The site on this phasin family protein poses a mixed chemical problem. Its helices display acidic, basic and amide side chains among a few hydrophobic ones, so a binder must cover the nonpolar surface while accommodating the polar groups around it. The binder here is a 113-residue nanobody.

Target: MAESKSSIQIPEQVKEMVEKAIEQAEQGVYRLIEAADKLASVVPNPTTDFSKKLLSMGAQNMNAAFDHARNLLRCSDLQEAANLQAQFLNAQFETASRQLKELYDTPGSDVETSKKSIEIK

Starting binder: DVQLQASGGGSVQAGGSLRLSCVASQNISDFFEVGWYRQVPGSQRERVALIYRDSIDYAGSVEGRFTISRDNAKNSIYLQMNNLKPEDSAVYYCRAIVGGIYWGQGTQVTVSS

Folding the sequences together gives this model.
């Protein structure tokens, strides 16, 4: 009983191509995030802590997404892929909830605070 | 262009401690992100602990037991691992983000029950 193996095997060249594409996309995203972080650090303002929290949360979320993509690429079993997807979704729901609470509690994130700051120039 | 040298792995009994070190080939004060990942053979690589500028992010499975830190004067990133469990056995990798993504070579951690 050695017949189903061909339906599971993805050519190594295709995996390498996809892994390289993921790596290039990841580097591009982190270069953008790194540039935004440097800009936020150079120009101090009342929302600097809020902006840095957003960047940190974005980096955490992108990191999780790229790791998930790599993990799915390396799966050869549909059950393993389904388990990884469920774990990822559960982790992302918990992360999103924590991130929203953190943003809501951050003084510079309050929309009314931002509106009050804008009305006087 | 950035080289990362990880060390400090070894064998230890459950409940024991290890400290991993990662030395960078250049000044780490400008690094956007540094951290540790681990991979068990046959499983996916997972995040352990990241330093993102002034923020630290731990995986839930290691929070309270592991402490990540850095020493900019020595261009080093550390992972203090306490109360080790057999589940922590893995190859540990350091990673940095500074104008690109760079990985160190792995160091093996083995925790015996």
């Amino acid at each position: 009983m050695a017949e189903s193996k061909s339906s599971i095997q993805i050519p190594e060249q295709v995996k390498e191509m996809v892994e390289k594409a993921i790596e290039q996309a990841e580097q591009g995203v982190y270069r953008l995030i790194e540039a935004a972080d440097k800009l936020a650090s150079v120009v101090p303002n009342p929302t600097t802590d809020f902006s840095k929290k957003l960047l940190s949360m974005g980096a955490q979320n992108m990191n999780a997404a790229f790791d998930h993509a790599r993990n799915l690429l390396r799966c050869s079993d549909l059950q393993e892929a389904a388990n990884l997807q469920a774990q990822f979704l559960n982790a992302q729901f918990e992360t999103a909830s924590r991130q929203l609470k953190e943003l809501y509690d951050t003084p510079g994130s309050d929309v009314e605070t931002s509106k009050k700051s804008i009305e006087i120039k | 262009d950035v080289q990362l040298q990880a060390s400090g792995g070894g064998s230890v009994q459950a409940g024991g401690s290890l400290r991993l070190s990662c030395v960078a080939s250049q000044n780490i004060s400008d690094f956007f992100e540094v951290g540790w990942y681990r991979q068990v053979p046959g499983s996916q690589r997972e995040r352990v602990a990241l330093i993102y500028r002034d923020s630290i992010d731990y995986a839930g499975s290691v929070e309270g037991r592991f402490t990540i830190s850095r020493d900019n004067a020595k261009n080093s990133i550390y992972l203090q691992m306490n109360n080790l469990k057999p589940e922590d056995s893995a190859v540990y990798y350091c990673r940095a983000i500074v104008g690109g993504i760079y990985w160190g070579q792995g160091t093996q951690v083995t925790v015996s029950s």

Every structure and binding outcome below is a prediction, with no measured affinity behind it. Numbering is sequential along each chain and follows no antibody scheme. Substituted residues always belong to the binder, and the residues they touch belong to the target. Each mutant is compared with the parent, the best design so far.

Y52W/R53G/G99S alters two loops. In CDR2, Y52 rests on the target's S56 and A59, and R53 forms a salt bridge with D37; in CDR3, the G99 backbone hydrogen-bonds to E34. This mutant will presumably bind more weakly than the parent. It has no reliable modelled pose, and the added bulk, lost charge and lost glycine flexibility cannot be separated as causes.

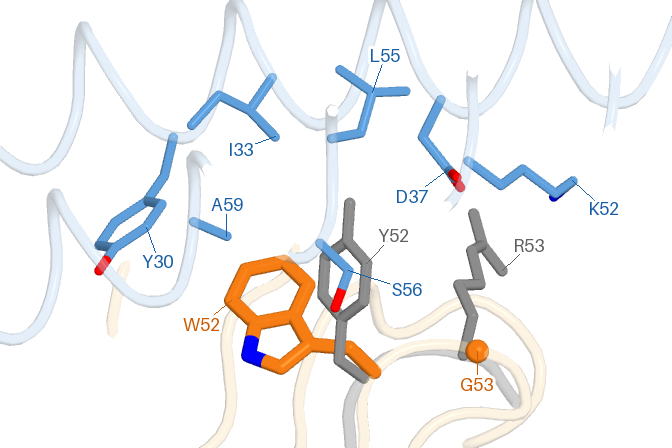
Y52W and R53G overlaid on the parent's pose near target D37, S56 and A59, with old side chains gray, new ones orange and target residues blue. The close-ups each come from a single predicted structure, whose polar contacts are dashed; the discussion ignores those that don't recur across predictions.

Y52H/D57Y/R95K replaces the same tyrosine, along with D57, which lies against Q60, and R95, which hydrogen-bonds to N63. With these substitutions, the binder is expected to underperform the parent. Its placement is uncertain, and no single change can be blamed.

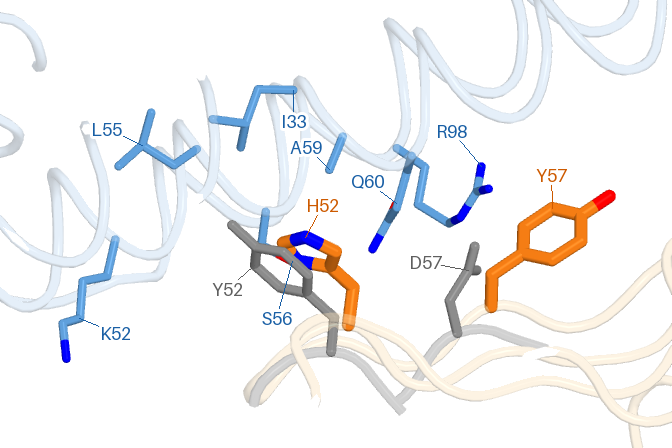
Y52H and D57Y near target S56, A59 and Q60.

I101T changes a CDR3 isoleucine that lies across E26, Q27 and Y30. This form is predicted to grip the target less tightly. No dependable pose emerges, but threonine is smaller and more polar, so it probably covers that patch less well.

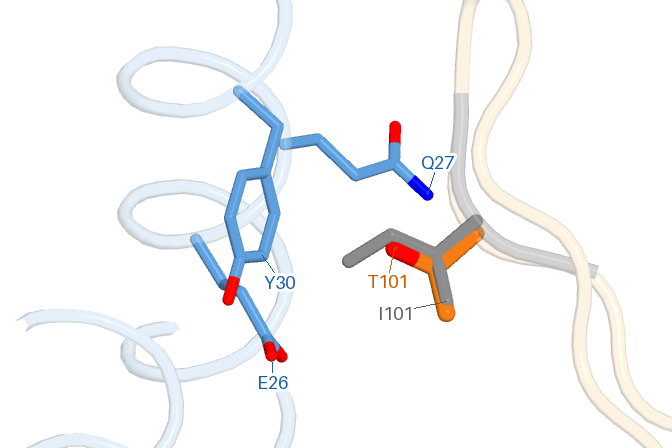
I101T overlaid on the parent's pose beside target E26, Q27 and Y30.

I97V trims one carbon from a CDR3 residue resting on Y30. The modelled complex is likely tighter than the parent's. Valine keeps that contact and adds E34, while the binder's F32 and E33 gain packing and a hydrogen bond, respectively, with Y30. The shorter side chain may let CDR1 settle around the target's ring. I97V is carried forward.

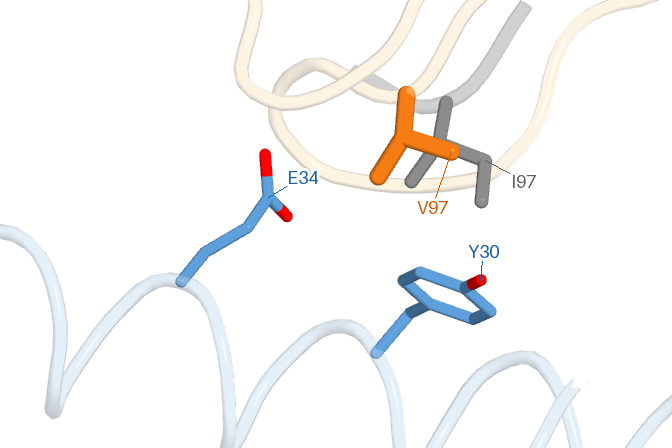
I97V beside target Y30 and E34.

F32Y adds a hydroxyl to the CDR1 ring that touches Y30, I33, E34, D37 and A59. Predicted affinity is retained. Tyrosine gives up A59 and hydrogen-bonds to the S56 backbone, apparently an even trade. The parent stays.

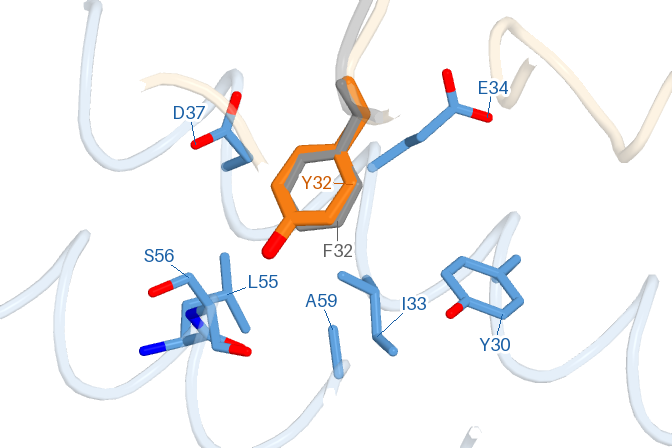
F32Y among target Y30, I33, E34, D37, S56 and A59.

G100N puts a side chain on a CDR3 glycine whose backbone hydrogen-bonds to E34. Computed affinity holds steady. Asparagine bonds to R31 instead, and the binder's V97 and V98 also lose their contacts with E34. The gain and losses seem to cancel, and the substitution is not kept.

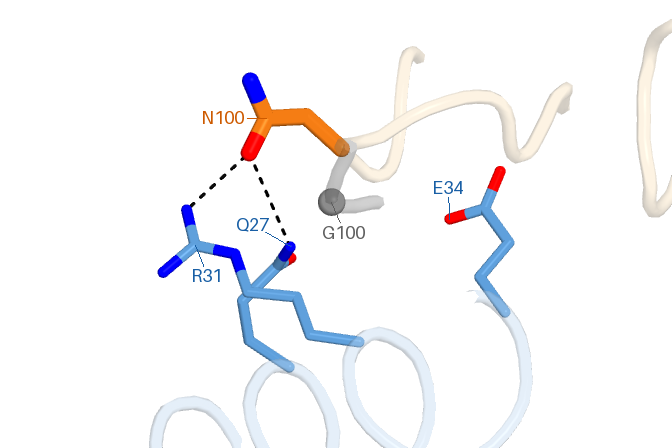
G100N near target R31 and E34.

R95D reverses the charge of a CDR3 arginine that now forms a salt bridge with E26 and hydrogen-bonds to Y30 and N63. The mutant will presumably bind far more weakly. The model cannot place it with confidence. Aspartate is probably too short for those hydrogen bonds, and it would repel the glutamate that arginine attracts.

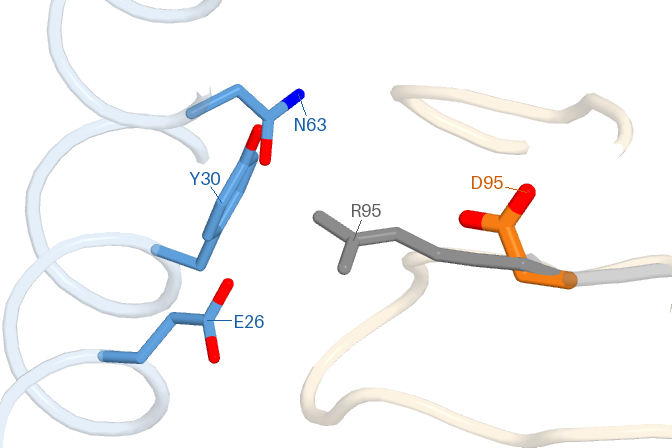
R95D overlaid on the parent's pose near target E26, Y30 and N63.

R53S removes an arginine that pairs with D37 but also sits near the positively charged K52. With serine here, the binder is expected to track the parent closely. Serine only grazes both residues; the binder's S55 gains a hydrogen bond to S56, and its Y37 loses one to N63. Relief of the repulsion may offset the lost salt bridge. The parent keeps arginine.

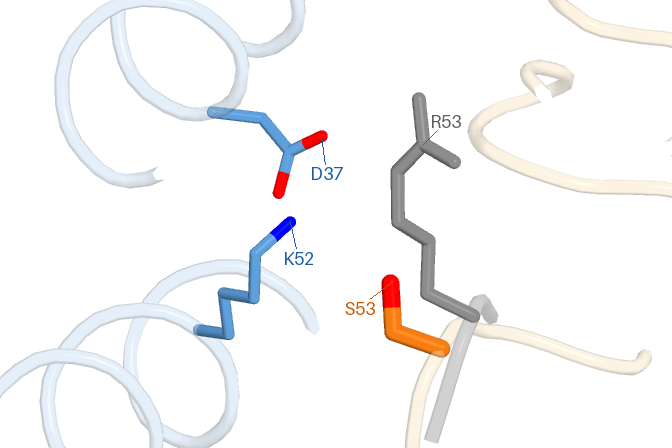
R53S near target D37 and K52.

Y52T/D57L/I101S changes three contacting residues. Y52 now spans S56, A59, Q60 and N63, D57 meets Q60, and I101 covers E26, Q27 and Y30. This form is predicted to grip far less tightly. Its pose is unresolved. Shrinking two large packing side chains is a plausible cause, though the shares are unknown.

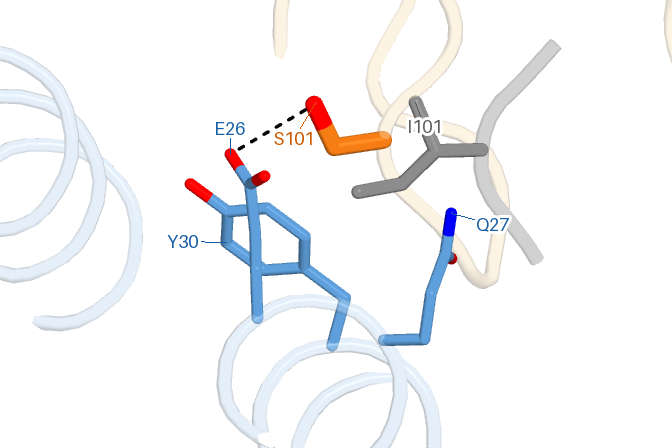
I101S beside target E26, Q27 and Y30.

D54E/G100N/I101T lengthens a CDR2 aspartate near the like-charged D49 and revisits G100, bonded to E34, and I101, on the patch around Q27. The modelled complex is likely much looser. No trustworthy pose results. I101T is suspect because it is unfavorable alone, whereas G100N alone is neutral, but D54E or the combination may deepen the loss.

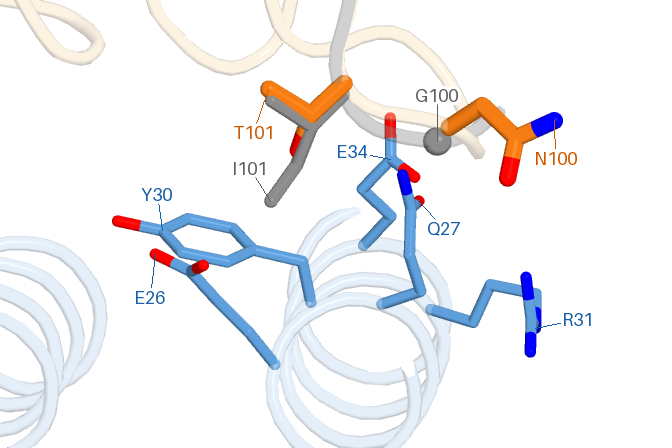
I101T and G100N overlaid on the parent's pose near target E26, Q27, Y30, R31 and E34.

Y52E swaps the ring lying on S56, A59 and Q60, and hydrogen-bonded to N63, for a carboxylate. Predicted affinity is greatly diminished. Without a credible pose the reason is an inference: this uncharged patch probably suits a flat ring and offers little compensation for burying a charge.

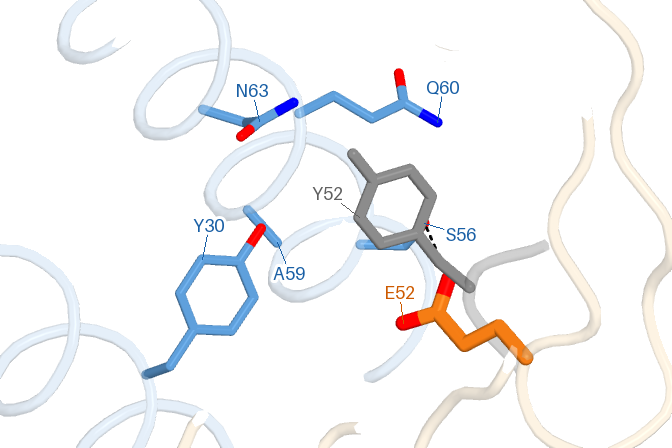
Y52E near target S56, A59, Q60 and N63.

E33Q/G99N/G100D alters the binder's E33, which hydrogen-bonds to Y30, and both glycines whose backbones bond to E34. Computed affinity declines sharply. The binding geometry is uncertain. Replacing both glycines may strain the CDR3 turn, although nothing here isolates that effect.

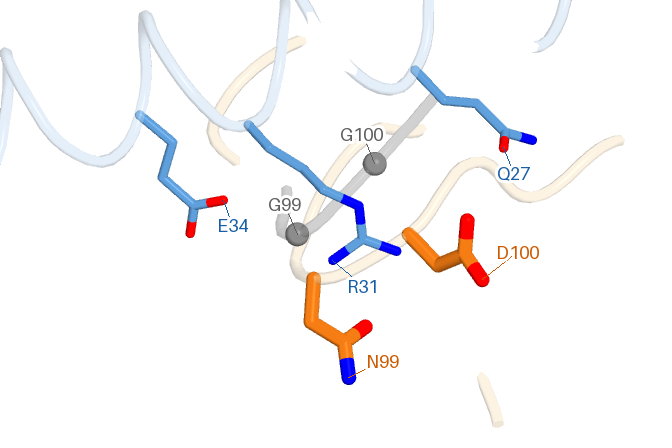
G100D and G99N near target Q27, R31 and E34.

S55L/V98R/G100E changes a CDR2 serine that only brushes S56, Q60 and E102, plus two CDR3 residues with backbone bonds to E34. This mutant will presumably bind far more strongly. L55 nestles against S56, M57 and Q60, E100 forms a salt bridge with R31, and the binder's R98 hardly reaches E34. Elsewhere, binder E63 pairs with the target's own R98, while a few contacts lapse, including the bond from Y52 to N63. Added nonpolar packing and charge pairing could both contribute, but the credit belongs to the set, which joins the parent.

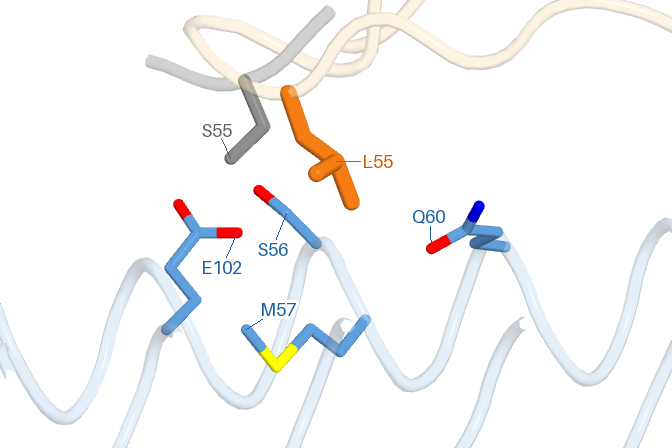
S55L beside target S56, M57, Q60 and E102.

F32I replaces the ring spanning Y30, I33, E34, D37 and A59 with a branched chain. With isoleucine, the binder is expected to underperform the parent. Only I33 and E34 remain in reach, and new contacts from binder Y52 to N63 do not make up the difference. Since tyrosine is tolerated, the breadth of an aromatic ring seems to matter.

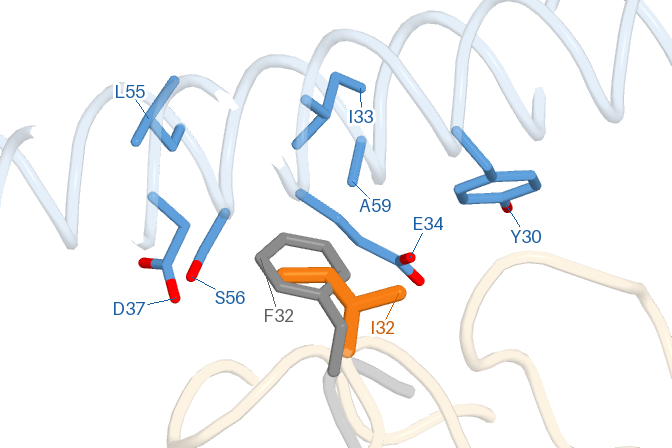
F32I among target Y30, I33, E34, D37 and A59.

R98I removes the charge from a binder residue that scarcely meets E34. This form is predicted to grip just as tightly. Isoleucine is equally peripheral, and small contact shifts elsewhere apparently balance. Arginine stays, though its charge is unlikely to explain the earlier gain.

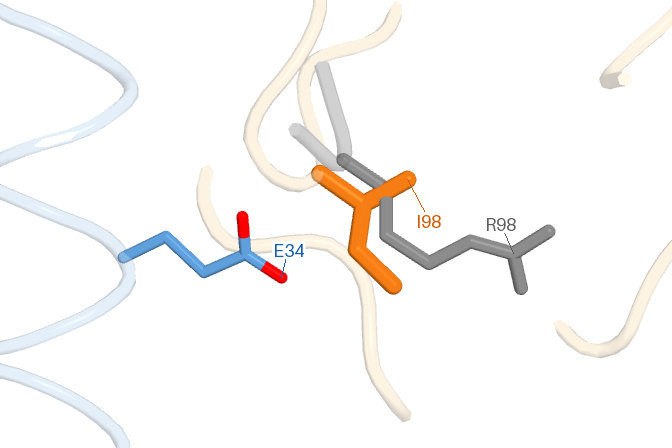
R98I near target E34.

L50V shortens a CDR2 residue in marginal contact with N63. The modelled complex is likely no different in strength. Valine makes no lasting contact; among other shifts, binder R47 gains a salt bridge with D67 and G99 loses its bond to E34. The leucine seems to contribute little directly, and the parent is unchanged.

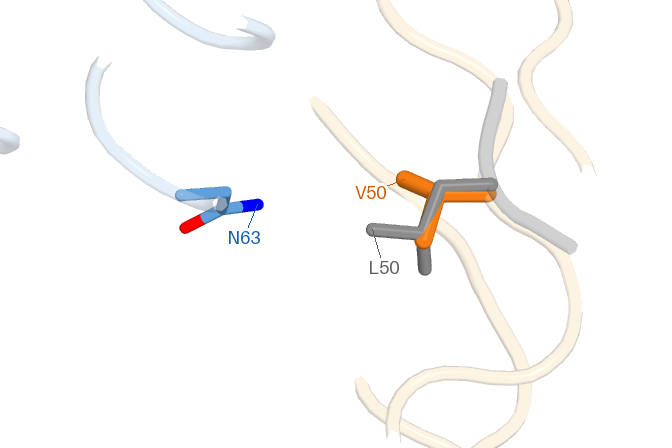
L50V near target N63.

Y52F removes the hydroxyl from the ring on S56, A59 and Q60, which in this parent has no hydrogen bond to N63. Predicted affinity is improved. Phenylalanine keeps the packing and the backbone bond to S56, and adds contact with N63. Meanwhile binder I101 trades Y30 for a backbone bond to Q27, and R95 comes near the like-charged R70. Shedding an unpaired hydroxyl while keeping the ring may lower the cost of burial. Y52F is carried forward.

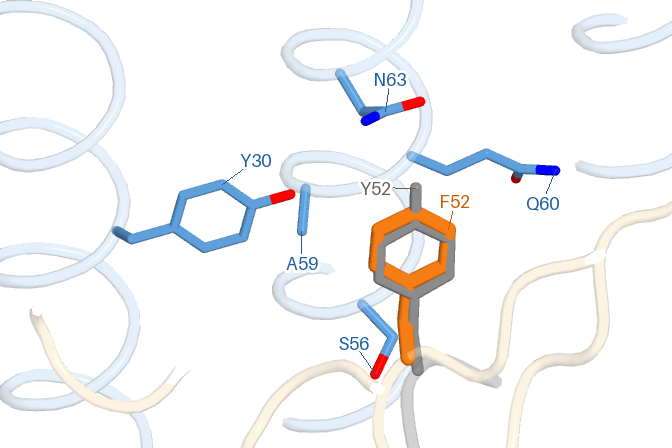
Y52F against target S56, A59, Q60 and N63.

E33Q neutralizes the CDR1 glutamate that touches and hydrogen-bonds to Y30. Computed affinity holds steady. Glutamine keeps the bond but loses the packing, while binder I101 regains contact with Y30. The charge therefore seems dispensable, and the parent stays.

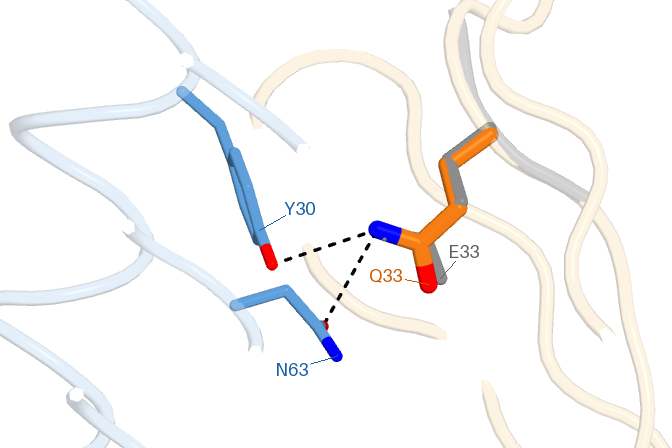
E33Q near target Y30 and N63.

The best design carries Y52F/S55L/I97V/V98R/G100E. It is predicted to bind far better than the starting nanobody, with a confidently modelled interface.

Final binder: DVQLQASGGGSVQAGGSLRLSCVASQNISDFFEVGWYRQVPGSQRERVALIFRDLIDYAGSVEGRFTISRDNAKNSIYLQMNNLKPEDSAVYYCRAVRGEIYWGQGTQVTVSS

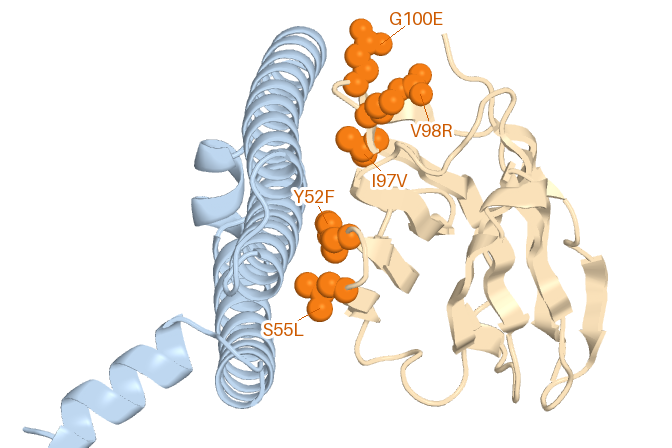
The final complex, with the target pale blue, the binder pale orange and side chains that differ from the start as orange spheres.

The predictions favor two aromatic anchors on the binder: phenylalanine or tyrosine at 32, over the target's Y30, I33, E34 and D37, and phenylalanine at 52, along S56, A59, Q60 and N63. Around the target's Y30 and E26, they favor a compact valine at 97, a hydrophobic isoleucine at 101, a long basic arginine at 95, and a hydrogen-bonding partner at 33 that need not be charged. Leucine at 55, facing M57, and glutamate at 100, facing R31, are favored as part of a set. Binder positions 50, 53 and 98 tolerate the alternatives tried. The changes to avoid are an acid at 52 or 95, loss of the ring at 32, and a small polar residue at 101. Glycine is the cautious choice at 99, where replacements appear only in combinations predicted to bind more weakly.